# Fitting a nanobody to a charged site on an Ig-like domain

The site on this target, an Ig-like domain-containing protein, posed a problem of mixed chemistry. Lysines and aspartates, which are costly to take out of water, lay among small hydrophobic patches and an exposed strand backbone. A binder had to cover the nonpolar surface without stranding the polar groups.

Target sequence: AGIRLTRPSLPALCLSRALHAQHGVLPRPSIWAEPGPVIPWGQPVNIVCQGPAESATFRLEKKGTSSYKDEENPGQETQARFTIAKVDEDTAGLYHCRYHTYASWSEPSEDLKLEVTGEDR

Starting nanobody (VHH) sequence: QVQLVESGGGVVQPGRSLRLSCAASGSIGIVLRVGWYRQAPGKQRELVASILILNDRTNYADSVKGRFTISRDNSKNTMYLQMNSLKPEDTAVYYCYARVLVQRGGGYLVIETYWGQGTQVTVSS

Predicted structure:
Amino acid sequence: AGIRLTRPSLPALCLSRALHAQHGVLPRPSIWAEPGPVIPWGQPVNIVCQGPAESATFRLEKKGTSSYKDEENPGQETQARFTIAKVDEDTAGLYHCRYHTYASWSEPSEDLKLEVTGEDR
Amino acid sequence: QVQLVESGGGVVQPGRSLRLSCAASGSIGIVLRVGWYRQAPGKQRELVASILILNDRTNYADSVKGRFTISRDNSKNTMYLQMNSLKPEDTAVYYCYARVLVQRGGGYLVIETYWGQGTQVTVSS
């Protein structure tokens, strides 16, 4: 009888799902760079996009072009890693990402400013 | 794979103009830079003009500054080279190019350079 008071946690889960449906807008993912957003010329960087496990696709975009790179997510991971093998001055700039679930794209992430230091040796 | 197709080359008299076009198709990555190189007979390929996608900053070879203008139309995936006041020294094969972040095996994005087939520009009196 007294154990029934533990049921209130289920309404919180339902409310979270209902809030998603009510707004019709998928919240923005997180974006960051590994090891960081300032990378020496010629070194690799991972651009990580983090969203919900329901994400079917993660999309990396760069400001200034309509082109993009998609990463499919069949394993229901929460992160997509876009590894740039060797950065140079042309890879610098503003990046953002989105995820796609069902028929909708999320809001874009915050901009990640990727900076490249040093010179071609 | 990205394919680039040039058009607009030809034979013209000195002082005249030509407009080259480069249409891109088959994008599979993030475009970083687009532009034009040229190669005259017996010379190395040289940069003519480029556009950095980040900020649309243009760069020109000294020999063409003030005479050539590079531009792009993102809605048509096309870029252009307007060549005014042409000189015999401008005679060359003109290649459009694009630097693109593309996926190579292992989940890595690498910078690849894609080239058009080239279009001949001949300036002769």

Every structure and every effect on binding described here was computed, not measured. Residues are numbered sequentially along each chain, not by an antibody scheme.

In the starting model, the binder's CDR1 lay across target Lys62 and its neighbours, while CDR2 touched the loop at target Gly64 and Thr65. CDR3 paired with the target backbone at Thr83 and Ala85, and binder Arg33 and Arg99 faced the aspartates.

## The acidic patch and nearby loops

With p.Val31Ile/p.Arg99His, predicted binding deteriorated versus the starting design. Binder Arg99 had formed salt bridges with target Asp88 and Asp90, and the binder's Val31 backbone had hydrogen-bonded to target Ser67. The mutant docked differently, with Ile31 against target Ile3 and Leu5, and His99 bonded to target Pro74 and Tyr102. A mostly neutral histidine probably could not hold the aspartates, although neither mutation was tested alone.

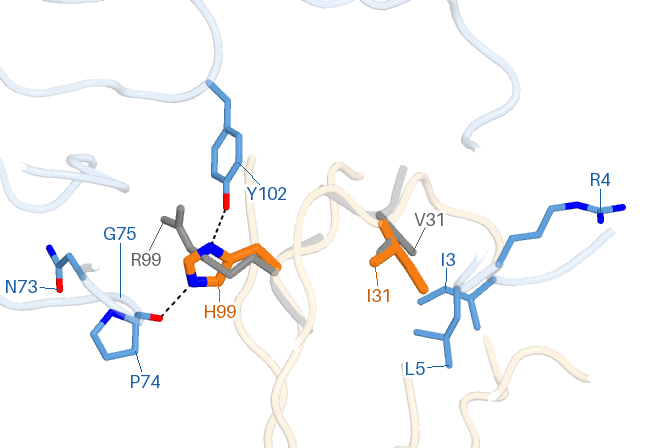
The p.Val31Ile/p.Arg99His mutations near target Ile3, Leu5, Pro74 and Tyr102, with the old binder laid onto the new pose (old side chains gray, new ones orange, target blue). These views use one predicted model apiece and draw its polar contacts as dashes; a bond that most other predictions lack is treated as absent in the text.

The p.Ile53Trp variant was dropped, as it was predicted to bind worse. In CDR2, Ile53 had rested on target Gly64 and Thr65, whereas tryptophan reached only Thr65. Binder Gly107 gained hydrogen bonds, but those from binder Arg72 to target Gly64 and binder Gln103 to target Lys69 disappeared. The bulky ring may have nudged the whole nanobody.

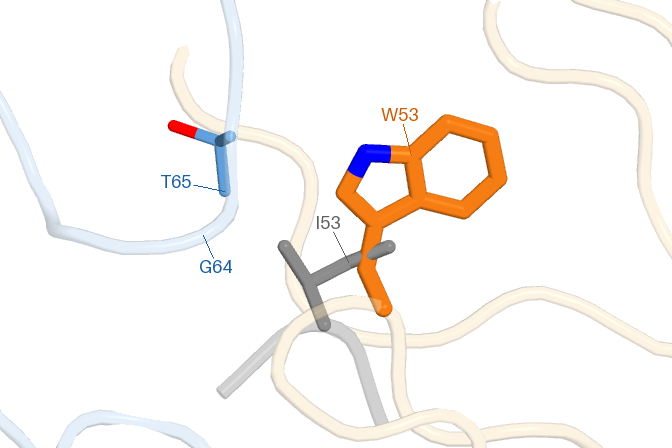
The p.Ile53Trp mutation beside target Gly64 and Thr65.

Relative to the starting design, p.Leu32Tyr was predicted to be highly detrimental. Leu32 in CDR1 had nestled among target Lys62, Asp90 and Thr91, and with tyrosine no reliable binding arrangement emerged. The space probably could not accommodate a long, rigid ring.

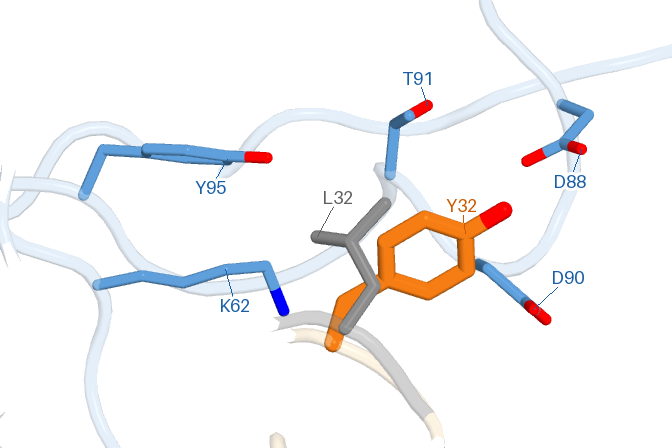
The p.Leu32Tyr variant laid onto the earlier pose, near target Lys62, Asp90 and Thr91.

## CDR3 along the strand, CDR1 beside the helix

The computed affinity of p.Tyr108Ser came out ahead, making it the best design so far. Tyr108 in CDR3 had lain against target Thr83 and Ala85, which serine only grazed. Reduced contact does not explain a gain, though a small residue may have let the loop settle more easily. Ser108 was carried forward.

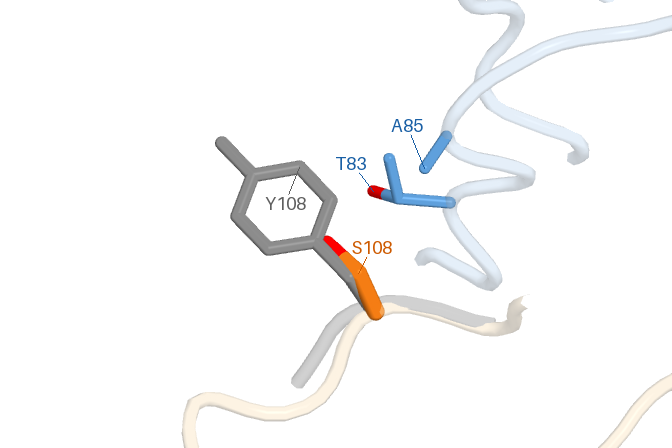
The p.Tyr108Ser mutation beside target Thr83 and Ala85.

When p.Leu32Phe was applied, the hold on the target was expected to weaken sharply. The leucine's fit against target Lys62 and the helical Asp90 and Thr91 gave way to an uncertain placement of the binder. Because phenylalanine lacks tyrosine's hydroxyl, the ring itself was the likely obstacle in both designs.

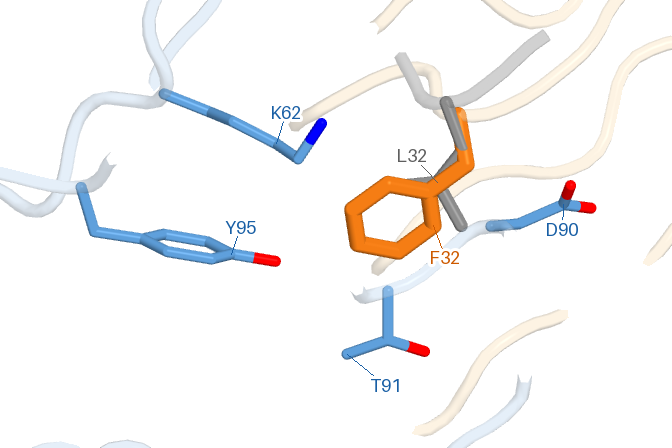
The p.Leu32Phe mutation among target Lys62, Asp90, Thr91 and Tyr95.

For p.Gly106Asp/p.Val110Tyr, modelled binding improved, and both CDR3 mutations joined Ser108 in the best design so far. Val110 had only brushed target Ala85, whereas tyrosine lay against it, and binder Ser108 now settled onto target Thr83. Binder position 106 made no lasting contact before or after. A broad ring is well suited to covering an alanine methyl group, but the credit could not be divided between the mutations.

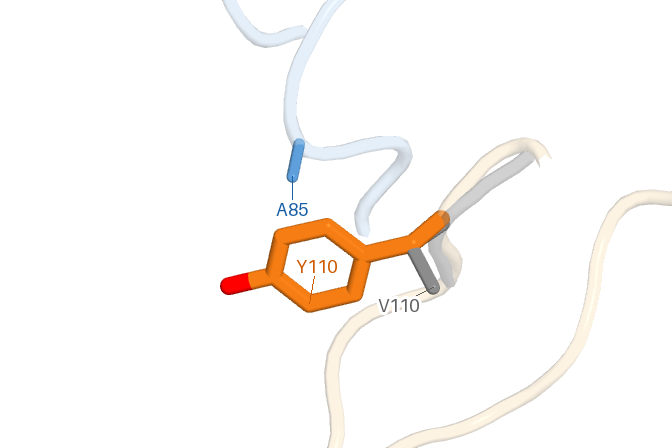
The p.Val110Tyr mutation beside target Ala85.

With p.Arg99Ser/p.Tyr110Ser, predicted binding deteriorated severely versus the best design so far. The mutations removed both the charge that paired with target Asp88 and Asp90 and the ring over target Ala85, and the binder could no longer be placed with confidence. Serine was probably too short for either role, though either loss might have dominated.

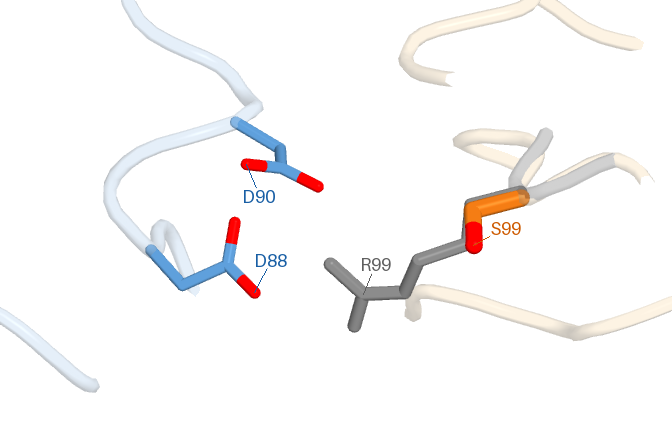
The p.Arg99Ser mutation laid onto the earlier pose, facing target Asp88 and Asp90.

## CDR1 between the target's serine loop and aspartates

The p.Gly29Leu variant was set aside for weaker predicted binding. This CDR1 position kept its backbone hydrogen bond to target Ser67, and binder Ile28 even gained contact with that serine. The contacts did not account for the loss, but the loop may have relied on backbone angles that glycine adopts most easily.

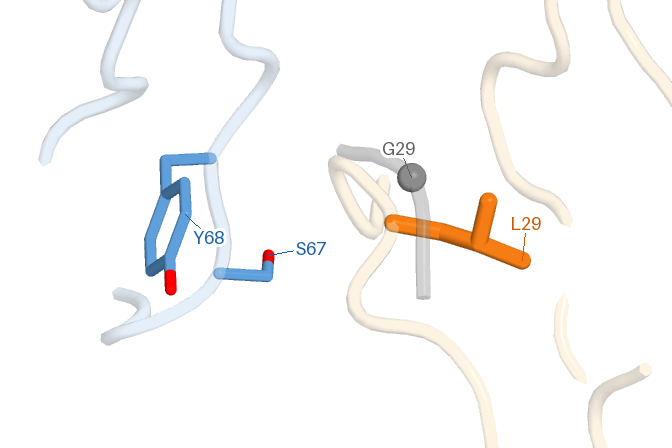
The p.Gly29Leu mutation near target Ser67 and Tyr68.

Compared with the best design so far, p.Leu32Ile was predicted to be very harmful to binding. Isoleucine still touched target Lys62 and Asp90 but lost Thr91. The two side chains are isomers, so hydrophobicity and volume were apparently not enough, and the position of the branch seemed to matter.

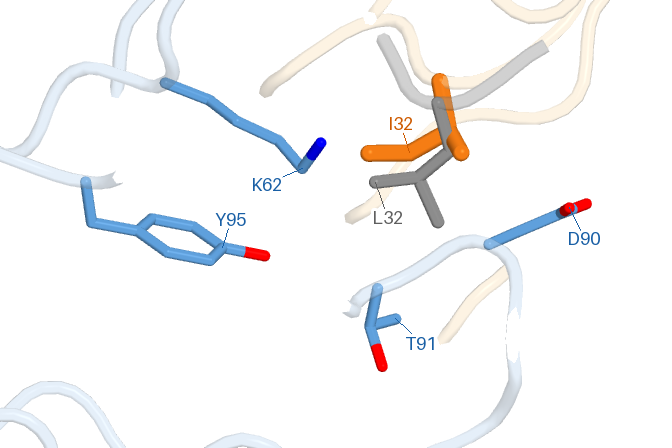
The p.Leu32Ile mutation among target Lys62, Asp90, Thr91 and Tyr95.

The modelled affinity of p.Val31Lys/p.Arg99Met came out far behind. No dependable complex remained to show the earlier bond to target Ser67 or the salt bridges to target Asp88 and Asp90. Methionine offers much of arginine's length without its charge, while the new lysine may have been repelled by the target's own lysines. Either could have contributed.

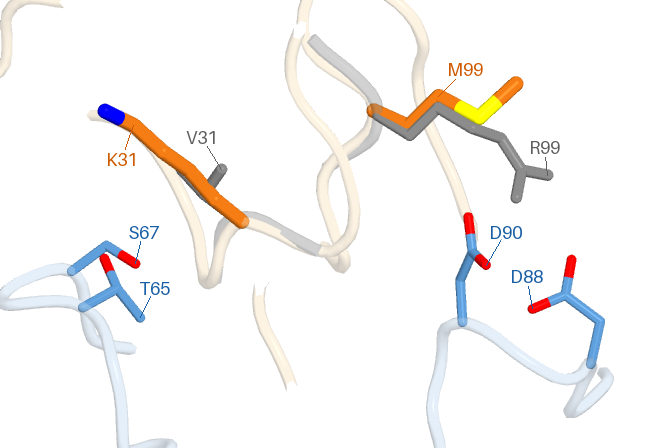
The p.Val31Lys/p.Arg99Met variant laid onto the earlier pose, near target Thr65, Ser67, Asp88 and Asp90.

## The paired strand in CDR3

Under p.Gly29Leu/p.Leu109Tyr, binding was expected to weaken greatly. Binder Leu109 had packed against target Lys69, Thr83 and Ile84. Tyrosine preserved the backbone pairing and added a hydrogen bond to target Glu71, but exchanged Ile84 for Phe82, and binder Gln103 stopped packing against target Lys69. Binder Leu29 still bonded to target Ser67. Since p.Gly29Leu alone had cost less, the tyrosine probably added to the damage.

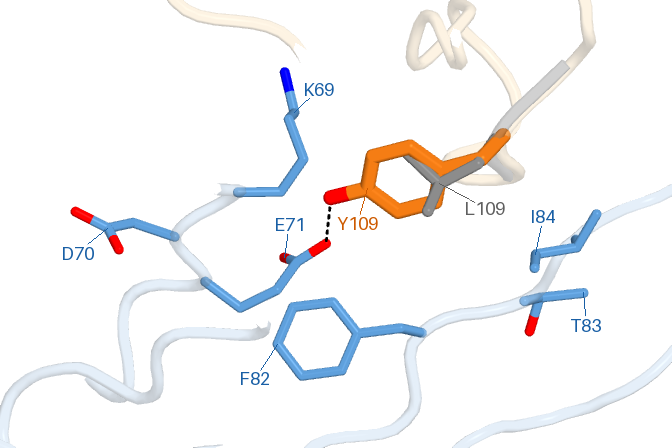
The p.Leu109Tyr mutation among target Lys69, Glu71, Phe82, Thr83 and Ile84.

In the case of p.Leu109Ile, predicted binding suffered. The backbone bonds to target Thr83 and Ala85 survived, but the side chain traded target Lys69 for Phe82, and binder Ser108 slipped off target Thr83. Leucine seemed able to span Lys69 and Ile84 in a way that neither isoleucine nor tyrosine matched.

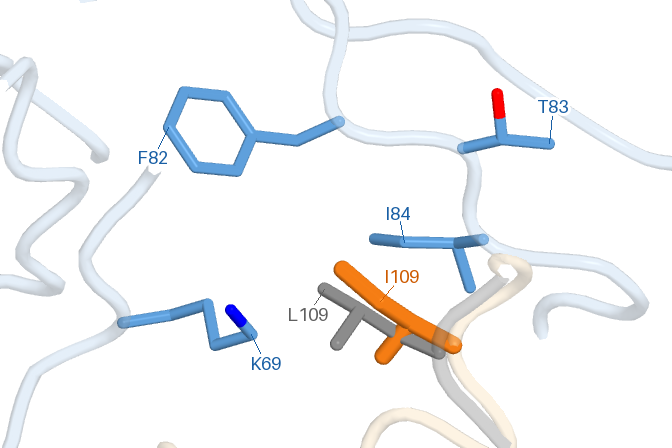
The p.Leu109Ile mutation among target Lys69, Phe82, Thr83 and Ile84.

## The backbone and side chains of CDR1

With p.Val31Thr, computed binding held about steady, and the best design so far kept valine. Threonine, similar in shape, retained the backbone bond to target Ser67 and added another hydrogen bond to it. That bond may only have repaid the cost of taking the hydroxyl away from water.

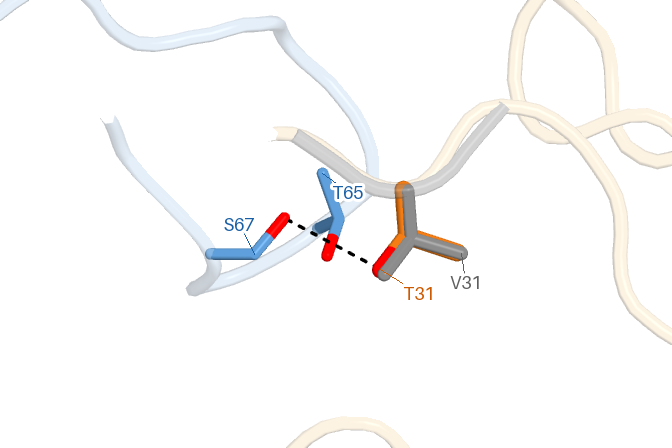
The p.Val31Thr mutation near target Thr65 and Ser67.

The p.Leu32Trp variant was discarded, with far worse predicted binding. Where leucine had fitted among target Lys62, Asp90 and Thr91, the largest aromatic side chain left no convincing docking. This agreed with the idea of a tight recess that selects for shape.

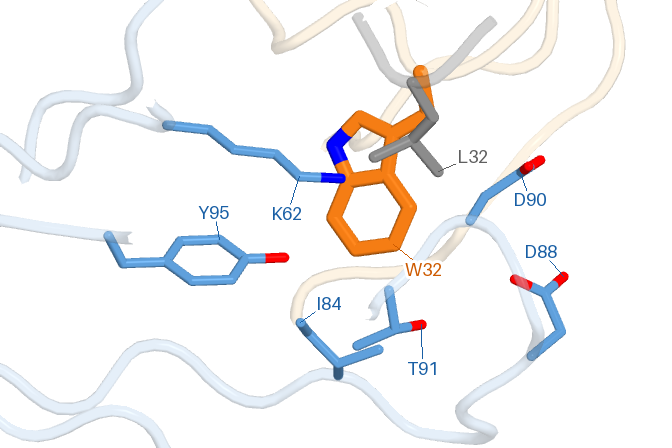
The p.Leu32Trp mutation among target Lys62, Asp90, Thr91 and Tyr95.

The p.Gly29Gln mutation was predicted to be detrimental relative to the best design so far. The backbone bond to target Ser67 persisted, so the contacts again offered no explanation. A polar and a nonpolar replacement had now both fallen behind, suggesting that the loop favored having no side chain here.

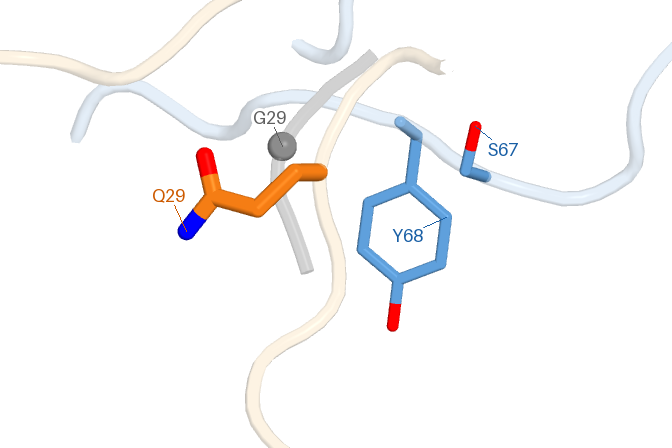
The p.Gly29Gln mutation near target Ser67 and Tyr68.

## Nonpolar contacts across the CDRs

The predicted affinity of p.Ile30Pro/p.Leu109Ala fell far behind. Binder Ile30 had lain across target Leu60, Lys62, Tyr68 and Lys69, and binder Leu109 had linked target Lys69 with the strand at Thr83 and Ile84. The mutant had no trustworthy binding position. Proline could have distorted CDR1 and alanine could have left a gap under CDR3, but their effects were not separated.

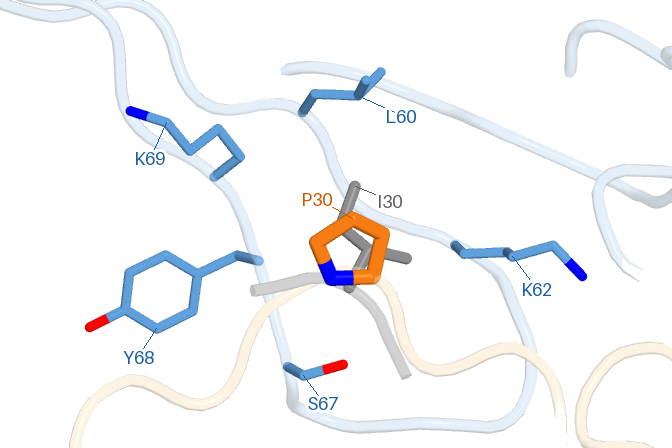
The p.Ile30Pro mutation laid onto the earlier pose, near target Leu60, Lys62, Tyr68 and Lys69.

When p.Leu54Ala was applied, binding was expected to strengthen, and this became the best design so far. Leu54 in CDR2 had pressed against target Ala92, whereas alanine only skimmed target Lys62, Lys63, Ala92 and Gly93. No firm new contact explained the gain. Trimming a bulky group beside the lysines may have eased crowding.

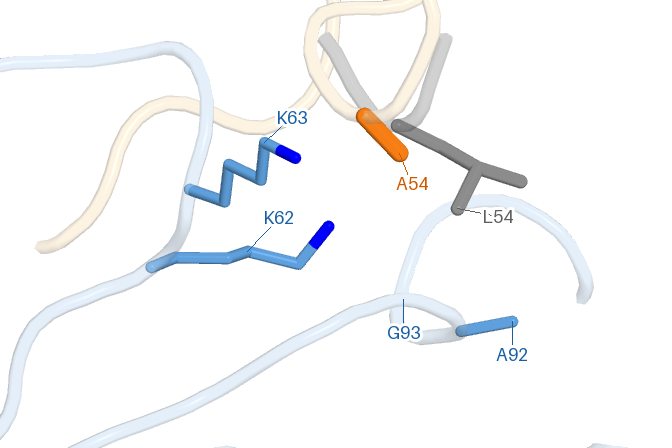
The p.Leu54Ala mutation near target Lys62, Lys63, Ala92 and Gly93.

As for p.Leu101Val, modelled binding suffered against the design carrying Ala54. Leu101 in CDR3 had reached target Ile84, while valine made no consistent contact. Binder Leu109 picked up target Phe82, but this apparently did not make up for the shorter reach.

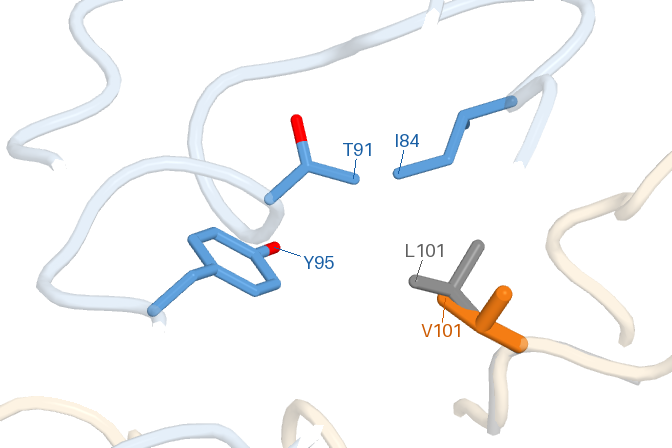
The p.Leu101Val mutation near target Ile84, Thr91 and Tyr95.

## The interface as a whole

The best design overall carried p.Leu54Ala/p.Gly106Asp/p.Tyr108Ser/p.Val110Tyr. It was predicted to bind far better than the starting nanobody, and its interface was modelled with confidence.

Final sequence: QVQLVESGGGVVQPGRSLRLSCAASGSIGIVLRVGWYRQAPGKQRELVASILIANDRTNYADSVKGRFTISRDNSKNTMYLQMNSLKPEDTAVYYCYARVLVQRGDGSLYIETYWGQGTQVTVSS

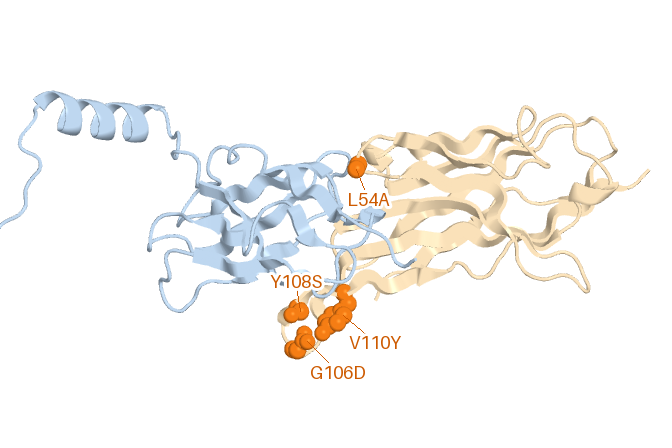
The whole final complex, with the target pale blue, the binder pale orange and the side chains that differ from the start as orange spheres.

For this target, the predictions favored a core of precisely shaped aliphatic side chains. Binder Leu32 was the clearest case, fitting among target Lys62, Asp90 and Thr91. Binder Leu109 spanned target Lys69 and Ile84 while its backbone paired with the strand, and binder Leu101 supplied the length to reach Ile84. Binder Ile30 also packed broadly, though it was never changed alone.

The favored designs met target Asp88 and Asp90 with positive charge from binder Arg99, supported at Asp90 by the untested Arg33. Every design lacking Arg99 fell behind, although each carried a second mutation. Around this core, the predictions preferred glycine at binder position 29, isoleucine over tryptophan at 53, small residues at 54 and 108, and Tyr110 together with Asp106. Position 31 accepted valine or threonine.

The predictions argued against aromatic rings at binder position 32, beta-branched replacements for the core leucines, and removing the charge opposite the aspartates. They also gave little reason to pursue extra hydrogen bonds at the expense of existing packing.